# Shaping a minibinder against EscU

A leucine near the C-terminus of *Escherichia coli* EscU stands out for its setting: it is a hydrophobic side chain flanked by aspartates. An 85-residue minibinder covers this leucine and pairs with a nearby target strand. Nothing here has been measured, and all structures and effects on binding are computational predictions.

Target sequence: GSHMASMSKDEVKREAKDTDGNPEIKGERRRLHSEIQSGSLANNIKKSTVIVKAPTHIAICLYYKLGETPLPLVIETGKDAKALQIIKLAELYDIPVIEDIPLARSLYKNIHKGQYITEDFFEPVAQLIRIAIDLDY

Starting binder: MEEIEKITIDLDIDELDPKSMKEVKKEIKEYIKLLEEIEKNEEEKEKTEIILPIKFIDKNGEKKLDYSTKNPEKVRKYLQKLLKN

Computed backbone of the complex, before any changes:
Amino acid sequence: GSHMASMSKDEVKREAKDTDGNPEIKGERRRLHSEIQSGSLANNIKKSTVIVKAPTHIAICLYYKLGETPLPLVIETGKDAKALQIIKLAELYDIPVIEDIPLARSLYKNIHKGQYITEDFFEPVAQLIRIAIDLDY
Amino acid sequence: MEEIEKITIDLDIDELDPKSMKEVKKEIKEYIKLLEEIEKNEEEKEKTEIILPIKFIDKNGEKKLDYSTKNPEKVRKYLQKLLKN
């Protein structure tokens, strides 16, 4: 019960103390966070088939490869700052970005990173993939 | 210093309006001719960026492609596929 609570008092105090009031640590953490995200995120964006977005800064990265994935796979999702980063990386790697507000919002709500899309999404996602494949070939 | 020239190919592919599709196909054919001319000239090819704000409208709603490239051949091939539909 209470003995095994999710977070210890010492852990909370230590974390707050370590991050508070030191500008050098804040600057380095920001830089490292961006590098880690760009490296990990960049690999996933580079392999993406198509990205769907909404103007409220949502981005969903879809991967589909005949013979490898039985259905389209959500390999990245992002909101706000991460969505902008996804779109920037998509431009860098020549990955098509398509705006579809209801689809982006519904995918973000219902399909998590690492999951295949479900039946409700088959038709609209197939349309996205067709556009992307036609651009490549 | 030479500036990058930008060519915008703005198309509305509206399946709900067959009359507009006839006009869009005429526009696509004209863009294909323009792209073929750009492809012939390496200097023009290197200084030209092609922007594709293409809207797709059907019974399920609206999708907006937002894509750009310096590869006119890729765009021409894509536009040729749009004519087949």

On the binder's third strand, Lys64 and Asp66 form backbone hydrogen bonds with target Glu99 and Val97. Binder Leu65 and Tyr67 meet the leucine, target Leu135, as do Lys74 and Tyr78 from the binder's third helix. Each mutant is made from the best design so far, called the reference, and compared with it.

## 1. p.Asp58Glu

The p.Asp58Glu mutant's predicted grip on the target is far looser than before. Asp58, on the binder's second strand, hydrogen-bonds to target Gln127. Glutamate keeps the charge but reaches farther, which may spoil the fit, although the mutant cannot be placed reliably enough to tell. The starting design remains the reference.

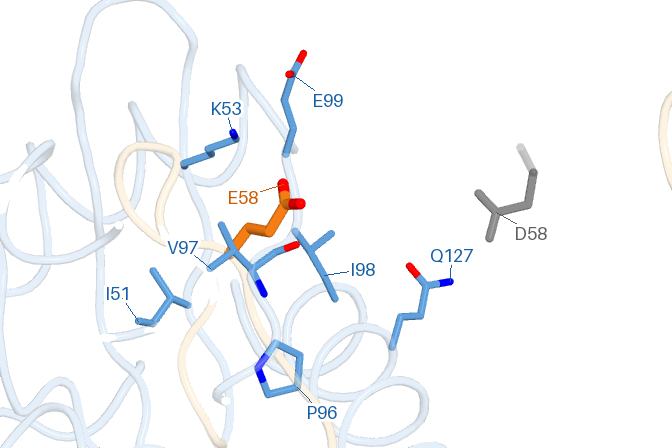
The p.Asp58Glu mutant is laid onto the reference pose near target Gln127, with the old side chain gray, the new one orange and target residues blue. Only one of the repeated predictions is pictured each time, with dashes for its possible hydrogen bonds; the description keeps to bonds found in a majority of the models.

## 2. p.Pro53Asn + p.Ser68Val + p.Asn85Gln

Given p.Pro53Asn + p.Ser68Val + p.Asn85Gln, binding is expected to improve. On the binder's third strand, Ser68 only grazes target Asp94, whereas the more hydrophobic Val68 rests against target Glu91. Binder positions 53 and 85 make no lasting contact before or after. Hydrogen bonds also change hands: target Gln127 passes from binder Asp58 to Lys63, and target Asp94 from binder Tyr67 to Thr69. No single change can take the credit, and all three enter the reference.

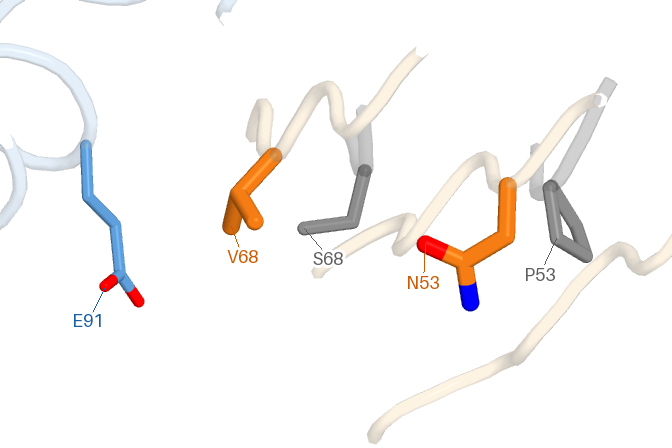
The changes p.Ser68Val + p.Pro53Asn are shown with target Glu91.

## 3. p.Lys81Ala

Following p.Lys81Ala, the binder is predicted to bind more weakly. Lys81, on its third helix, lies against target Asp134 and hydrogen-bonds to the backbone of that residue and of target Tyr137. Alanine has neither the reach nor the amino group, and the loss of these contacts probably explains the decline. The reference keeps lysine.

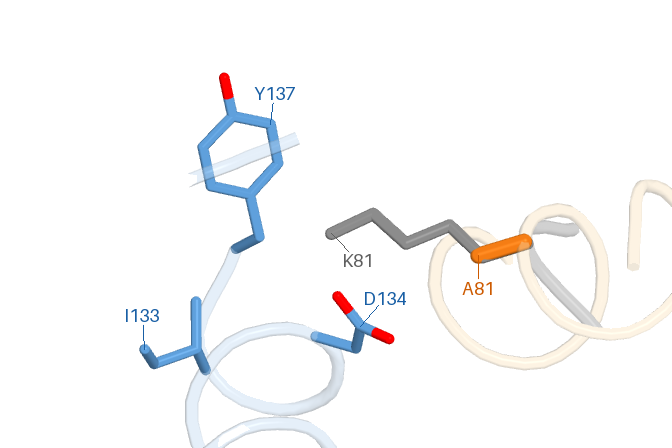
The change p.Lys81Ala appears beside target Ile133, Asp134 and Tyr137.

## 4. p.Leu65Glu + p.Val68Asn + p.Lys74Asn

The computed verdict on p.Leu65Glu + p.Val68Asn + p.Lys74Asn is greatly worsened binding. In the reference, binder Leu65 nestles against target Ile131 and Leu135, binder Val68 meets target Glu91, and binder Lys74 forms a salt bridge with target Asp136. The mutant has no dependable pose. A carboxylate on the hydrophobic patch is plausibly costly, but its effect is not isolated. All three changes are dropped.

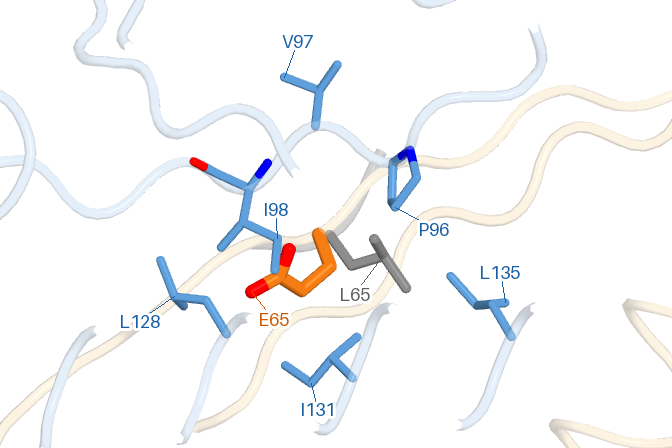
The change p.Leu65Glu is overlaid on the reference pose near target Ile131 and Leu135.

## 5. p.Lys77Glu

The modelled grip of p.Lys77Glu is much looser than that of the reference. Lys77, on the binder's third helix, has no stable partner, and glutamate merely brushes target Tyr137. However, binder Lys74 loses its salt bridge to target Asp136, and binder Lys63 its hydrogen bond to target Gln127. Negative charge may be unwelcome near the target's acidic C-terminal stretch. Lys77 stays.

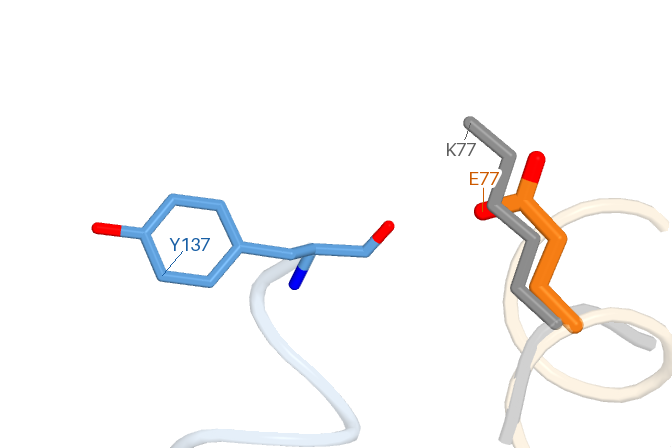
The change p.Lys77Glu is shown with target Tyr137.

## 6. p.Lys70Met

With p.Lys70Met, expected binding is essentially unaltered. Lys70 sits in a binder loop without a regular target contact, and methionine only skims target Asp94. Binder Lys81 loses its bond to the target Tyr137 backbone, at no evident cost. The change is not kept.

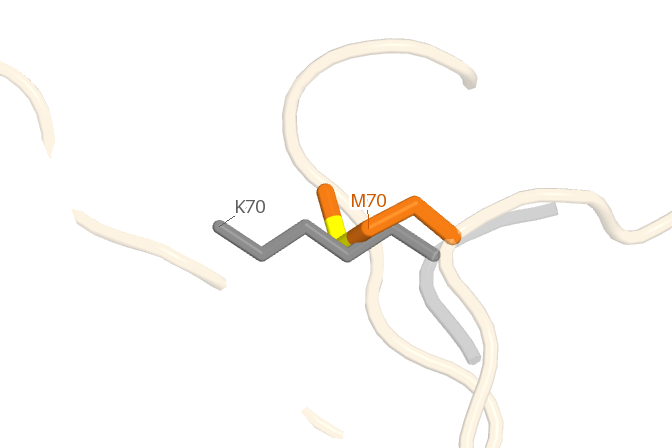
The change p.Lys70Met has no target residue close enough to draw.

## 7. p.Glu49Asp

After p.Glu49Asp, the binder is predicted to bind about as strongly as before. Glu49, on its second strand, lies near the similarly charged target Glu91. The shorter aspartate withdraws from this encounter without benefit, suggesting that the repulsion is mild. The reference stands.

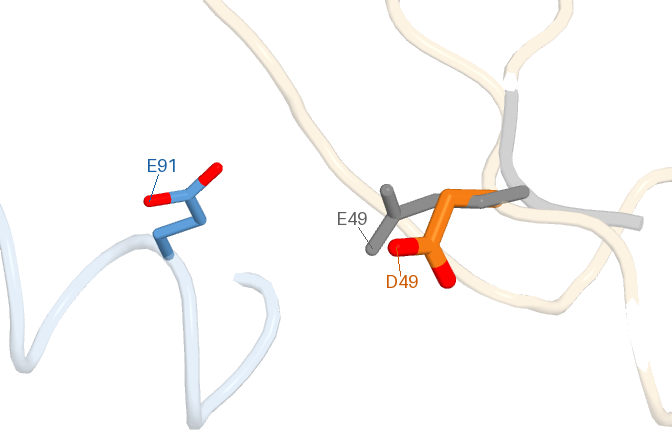
The change p.Glu49Asp is shown with target Glu91.

## 8. p.Leu65Ile + p.Tyr78Phe + p.Lys81Tyr

For p.Leu65Ile + p.Tyr78Phe + p.Lys81Tyr, the predicted verdict is far worse binding. The original binder residues together cover target Ile131, Asp134 and Leu135. Isoleucine branches closer to the backbone, phenylalanine lacks a hydroxyl, and tyrosine replaces a flexible cation with a ring. Mutant 3 suggests that losing binder Lys81 contributes, but no trustworthy pose is available to explain the result. The set is discarded.

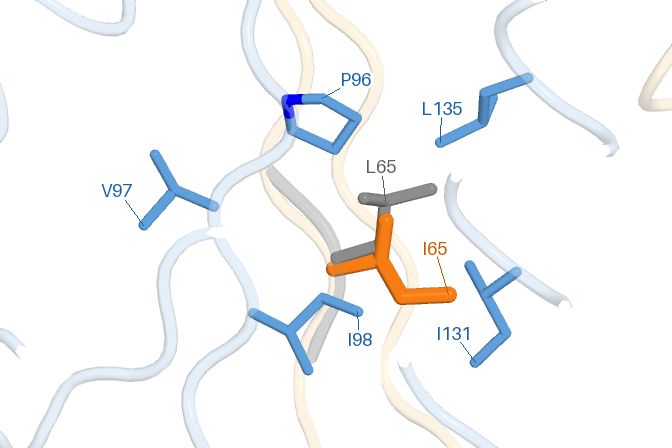
The change p.Leu65Ile appears with target Pro96, Ile98, Ile131 and Leu135.

## 9. p.Asn60Tyr + p.Leu65Phe + p.Asp66Ala

The p.Asn60Tyr + p.Leu65Phe + p.Asp66Ala mutant has a far looser computed grip. Binder Phe65 keeps leucine's partners and also reaches target Pro96 and Ile98. Binder Ala66 retains the backbone bond to target Val97 but loses aspartate's salt bridge to target Lys53, while binder loop position 60 gives up a faint contact with target Gln127. Broader hydrophobic contact therefore does not guarantee a better design. None of the changes is kept.

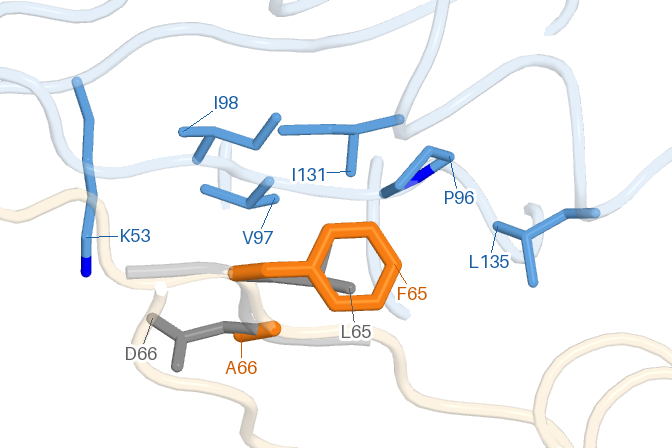
The changes p.Leu65Phe + p.Asp66Ala appear with target Lys53, Pro96, Ile98, Ile131 and Leu135.

## 10. p.Glu49Ile + p.Leu65Phe + p.Tyr67Val

Given p.Glu49Ile + p.Leu65Phe + p.Tyr67Val, binding is expected to diminish sharply. Binder Tyr67 spans target Asp94, Ile95, Pro96 and Leu135, whereas valine reaches only the last. Binder Phe65 adds target Ile98, and binder Ile49 removes a like charge near target Glu91. The binder shifts and loses its backbone bond to target Val97, so redistributing bulk along the strand may disturb the pairing. The reference is unchanged.

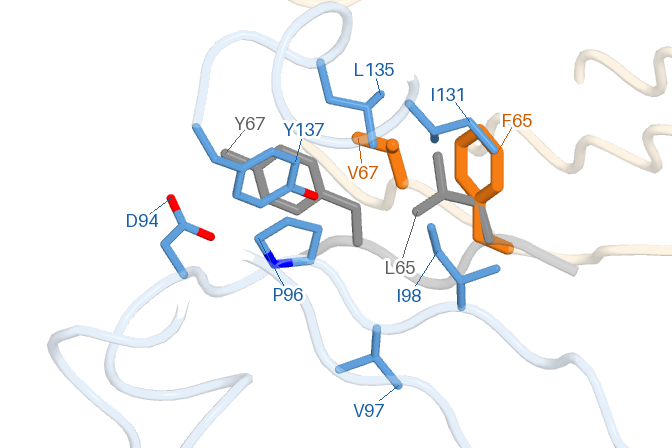
The changes p.Leu65Phe + p.Tyr67Val appear with target Asp94, Pro96, Ile98 and Leu135.

## 11. p.Glu49Tyr

Following p.Glu49Tyr, modelled binding is about as strong as before. The pose shifts, and binder Tyr49 finds no lasting partner. As with aspartate, relieving the repulsion from target Glu91 brings no apparent gain, and the change is set aside.

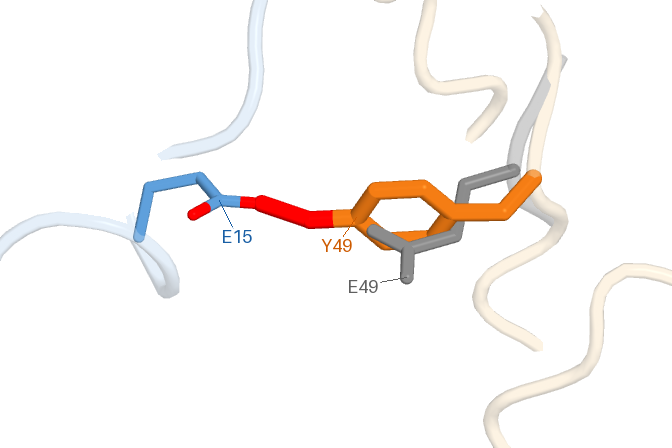
The change p.Glu49Tyr is shown with target Glu15, with the old binder laid onto the new pose.

## 12. p.Tyr78Arg

The computed verdict on p.Tyr78Arg is much weaker binding. Tyr78, on the binder's third helix, lies against target Asp134 and Leu135, whereas arginine scarcely reaches target Asp94. Binder Tyr67 also loses contact with target Pro96 and Leu135. Despite the surrounding acids, this position seems to need a ring's packing surface more than a positive charge. Tyrosine stays.

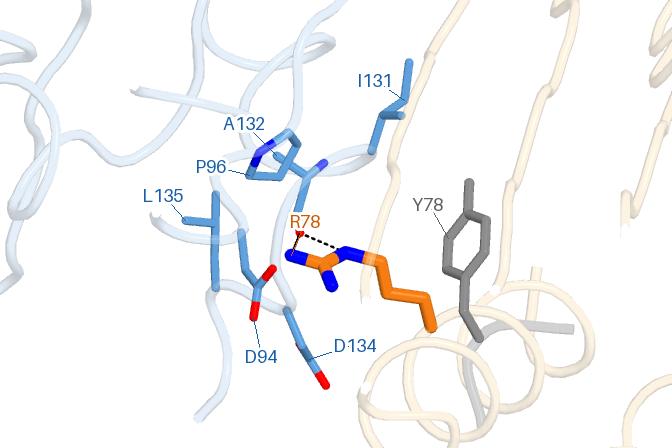
The change p.Tyr78Arg appears with target Asp94, Asp134 and Leu135.

## 13. p.Lys63Gln + p.Asp66Met + p.Lys81Ala

The predicted grip of p.Lys63Gln + p.Asp66Met + p.Lys81Ala is far looser. In the reference, binder Lys63 stretches across target Ile98, Asp100 and Leu128 and hydrogen-bonds to target Gln127. The mutant shortens this side chain, removes the acid paired with target Lys53, and repeats the unfavorable change of mutant 3. No credible pose emerges to show which loss matters most, and the reference stands.

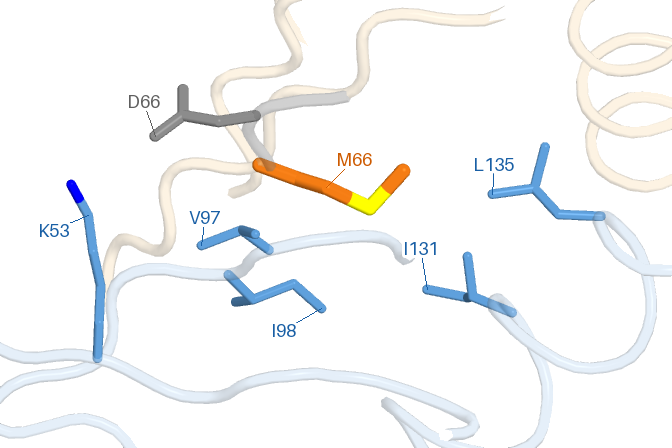
The change p.Asp66Met appears with target Lys53, Val97 and Ile98.

## 14. p.Asp66His

With p.Asp66His, binding is expected to improve. Binder His66 preserves the backbone bond to target Val97 and trades the salt bridge with target Lys53 for packing and a hydrogen bond with target Glu91. Binder Glu49 also no longer lies close to that glutamate. Histidine offers both a flat surface and a hydrogen-bond donor, which apparently outweigh the lost ion pair. This mutant becomes the reference.

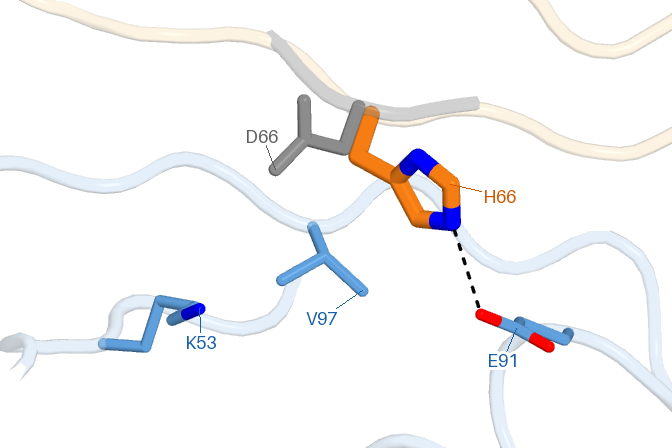
The change p.Asp66His is shown with target Lys53, Glu91 and Val97.

## 15. p.Tyr67Phe + p.Lys70Glu + p.Lys77Met

After p.Tyr67Phe + p.Lys70Glu + p.Lys77Met, predicted binding is about as strong as before. Binder Phe67 keeps tyrosine's packing and adds target Ile95, suggesting that the hydroxyl is dispensable. Binder position 70 still grazes target Asp94, and binder Met77 settles against target Tyr137. The pose shifts, and binder Lys74 switches its salt bridge from target Asp136 to Asp94. Gains and losses could be cancelling, and the changes are not adopted.

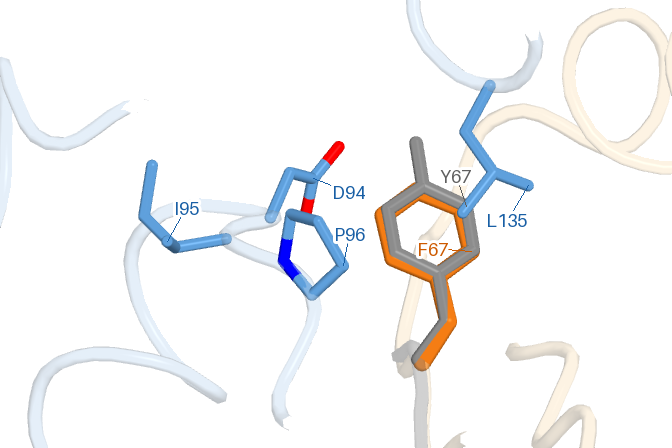
The change p.Tyr67Phe appears with target Asp94, Ile95, Pro96 and Leu135.

## 16. p.Lys63Tyr + p.Leu65Val + p.Thr69Ser

For p.Lys63Tyr + p.Leu65Val + p.Thr69Ser, the modelled verdict is greatly worsened binding. Binder Tyr63 touches target Ile98 and Ile131 but gives up target Asp100, Gln127 and Leu128. The shorter binder Val65 no longer reaches target Leu135, and binder Ser69 loses threonine's hydrogen bond to target Asp94. Any of these losses along the third strand could contribute, and the set is dropped.

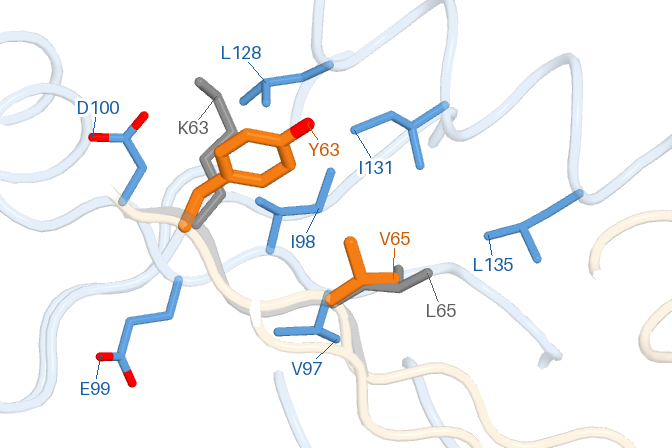
The changes p.Lys63Tyr + p.Leu65Val appear with target Ile98, Asp100, Leu128, Ile131 and Leu135.

## 17. p.Glu46Lys

The p.Glu46Lys mutant's computed grip is scarcely tighter or looser than before. Position 46, on the binder's second helix, makes no sustained target contact with either side chain, which probably explains why charge reversal is tolerated. The reference keeps glutamate.

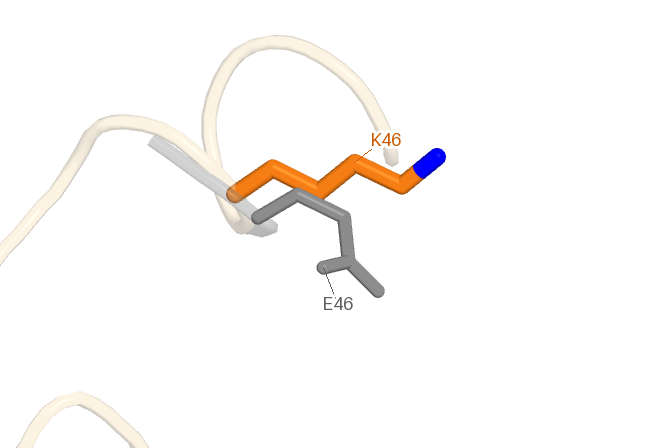
The change p.Glu46Lys has no target residue within drawing distance.

## 18. p.Lys64Arg + p.His66Ile + p.Val68Arg

Given p.Lys64Arg + p.His66Ile + p.Val68Arg, binding is expected to diminish. The backbone pairing survives, but binder Arg64 loses lysine's packing and salt bridge with target Glu99, and binder Ile66 loses histidine's contacts with target Glu91. Binder Arg68 replaces valine's packing against that glutamate with a salt bridge, which apparently does not compensate. The changes are discarded.

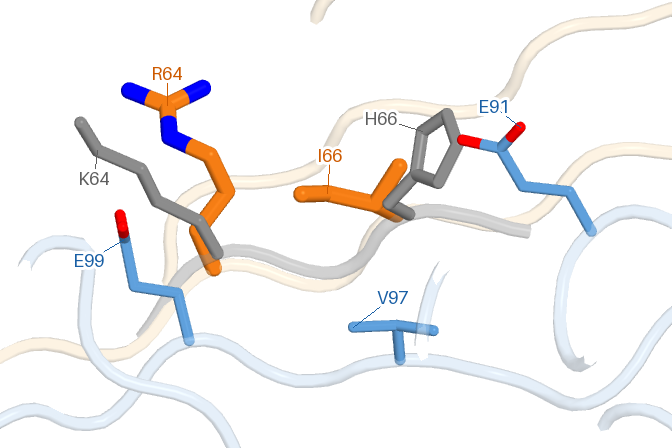
The changes p.His66Ile + p.Lys64Arg appear with target Glu91, Val97 and Glu99.

## What EscU wants from a binder

The best design is mutant 14, which carries p.Pro53Asn + p.Asp66His + p.Ser68Val + p.Asn85Gln and is predicted to bind far better than the starting binder.

Final binder: MEEIEKITIDLDIDELDPKSMKEVKKEIKEYIKLLEEIEKNEEEKEKTEIILNIKFIDKNGEKKLHYVTKNPEKVRKYLQKLLKQ

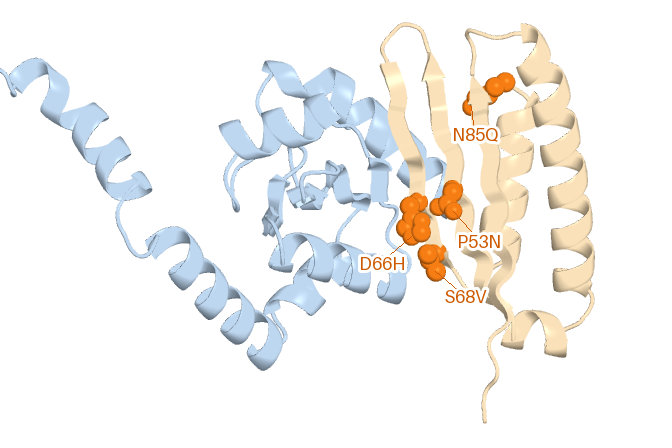
The final complex shows the target in pale blue and the binder in pale orange, with side chains that differ from the start as orange spheres.

The predictions favor a binder strand whose backbone pairs with target Val97 and Glu99, together with hydrophobic cover for target Ile131 and Leu135. The binder supplies that cover with leucine at 65, an aromatic ring at 67 and tyrosine at 78. Every replacement of binder Leu65 fares poorly, although always alongside other changes.

Around this core, the favored binder side chains engage an acidic rim. His66 and Val68 meet target Glu91, Thr69 bonds to target Asp94, and Lys64 and Lys74 pair with target Glu99 and Asp136. Long hydrogen-bond donors complete the interface, with binder Lys63 reaching target Gln127 and binder Lys81 the target's C-terminal backbone.

Binder positions 46, 49 and 70 tolerate the single changes tried but gain nothing from them. The predictions argue against lengthening binder Asp58 to glutamate, placing an acid at 77, exchanging the ring at 78 for arginine, or trimming Lys81 to alanine.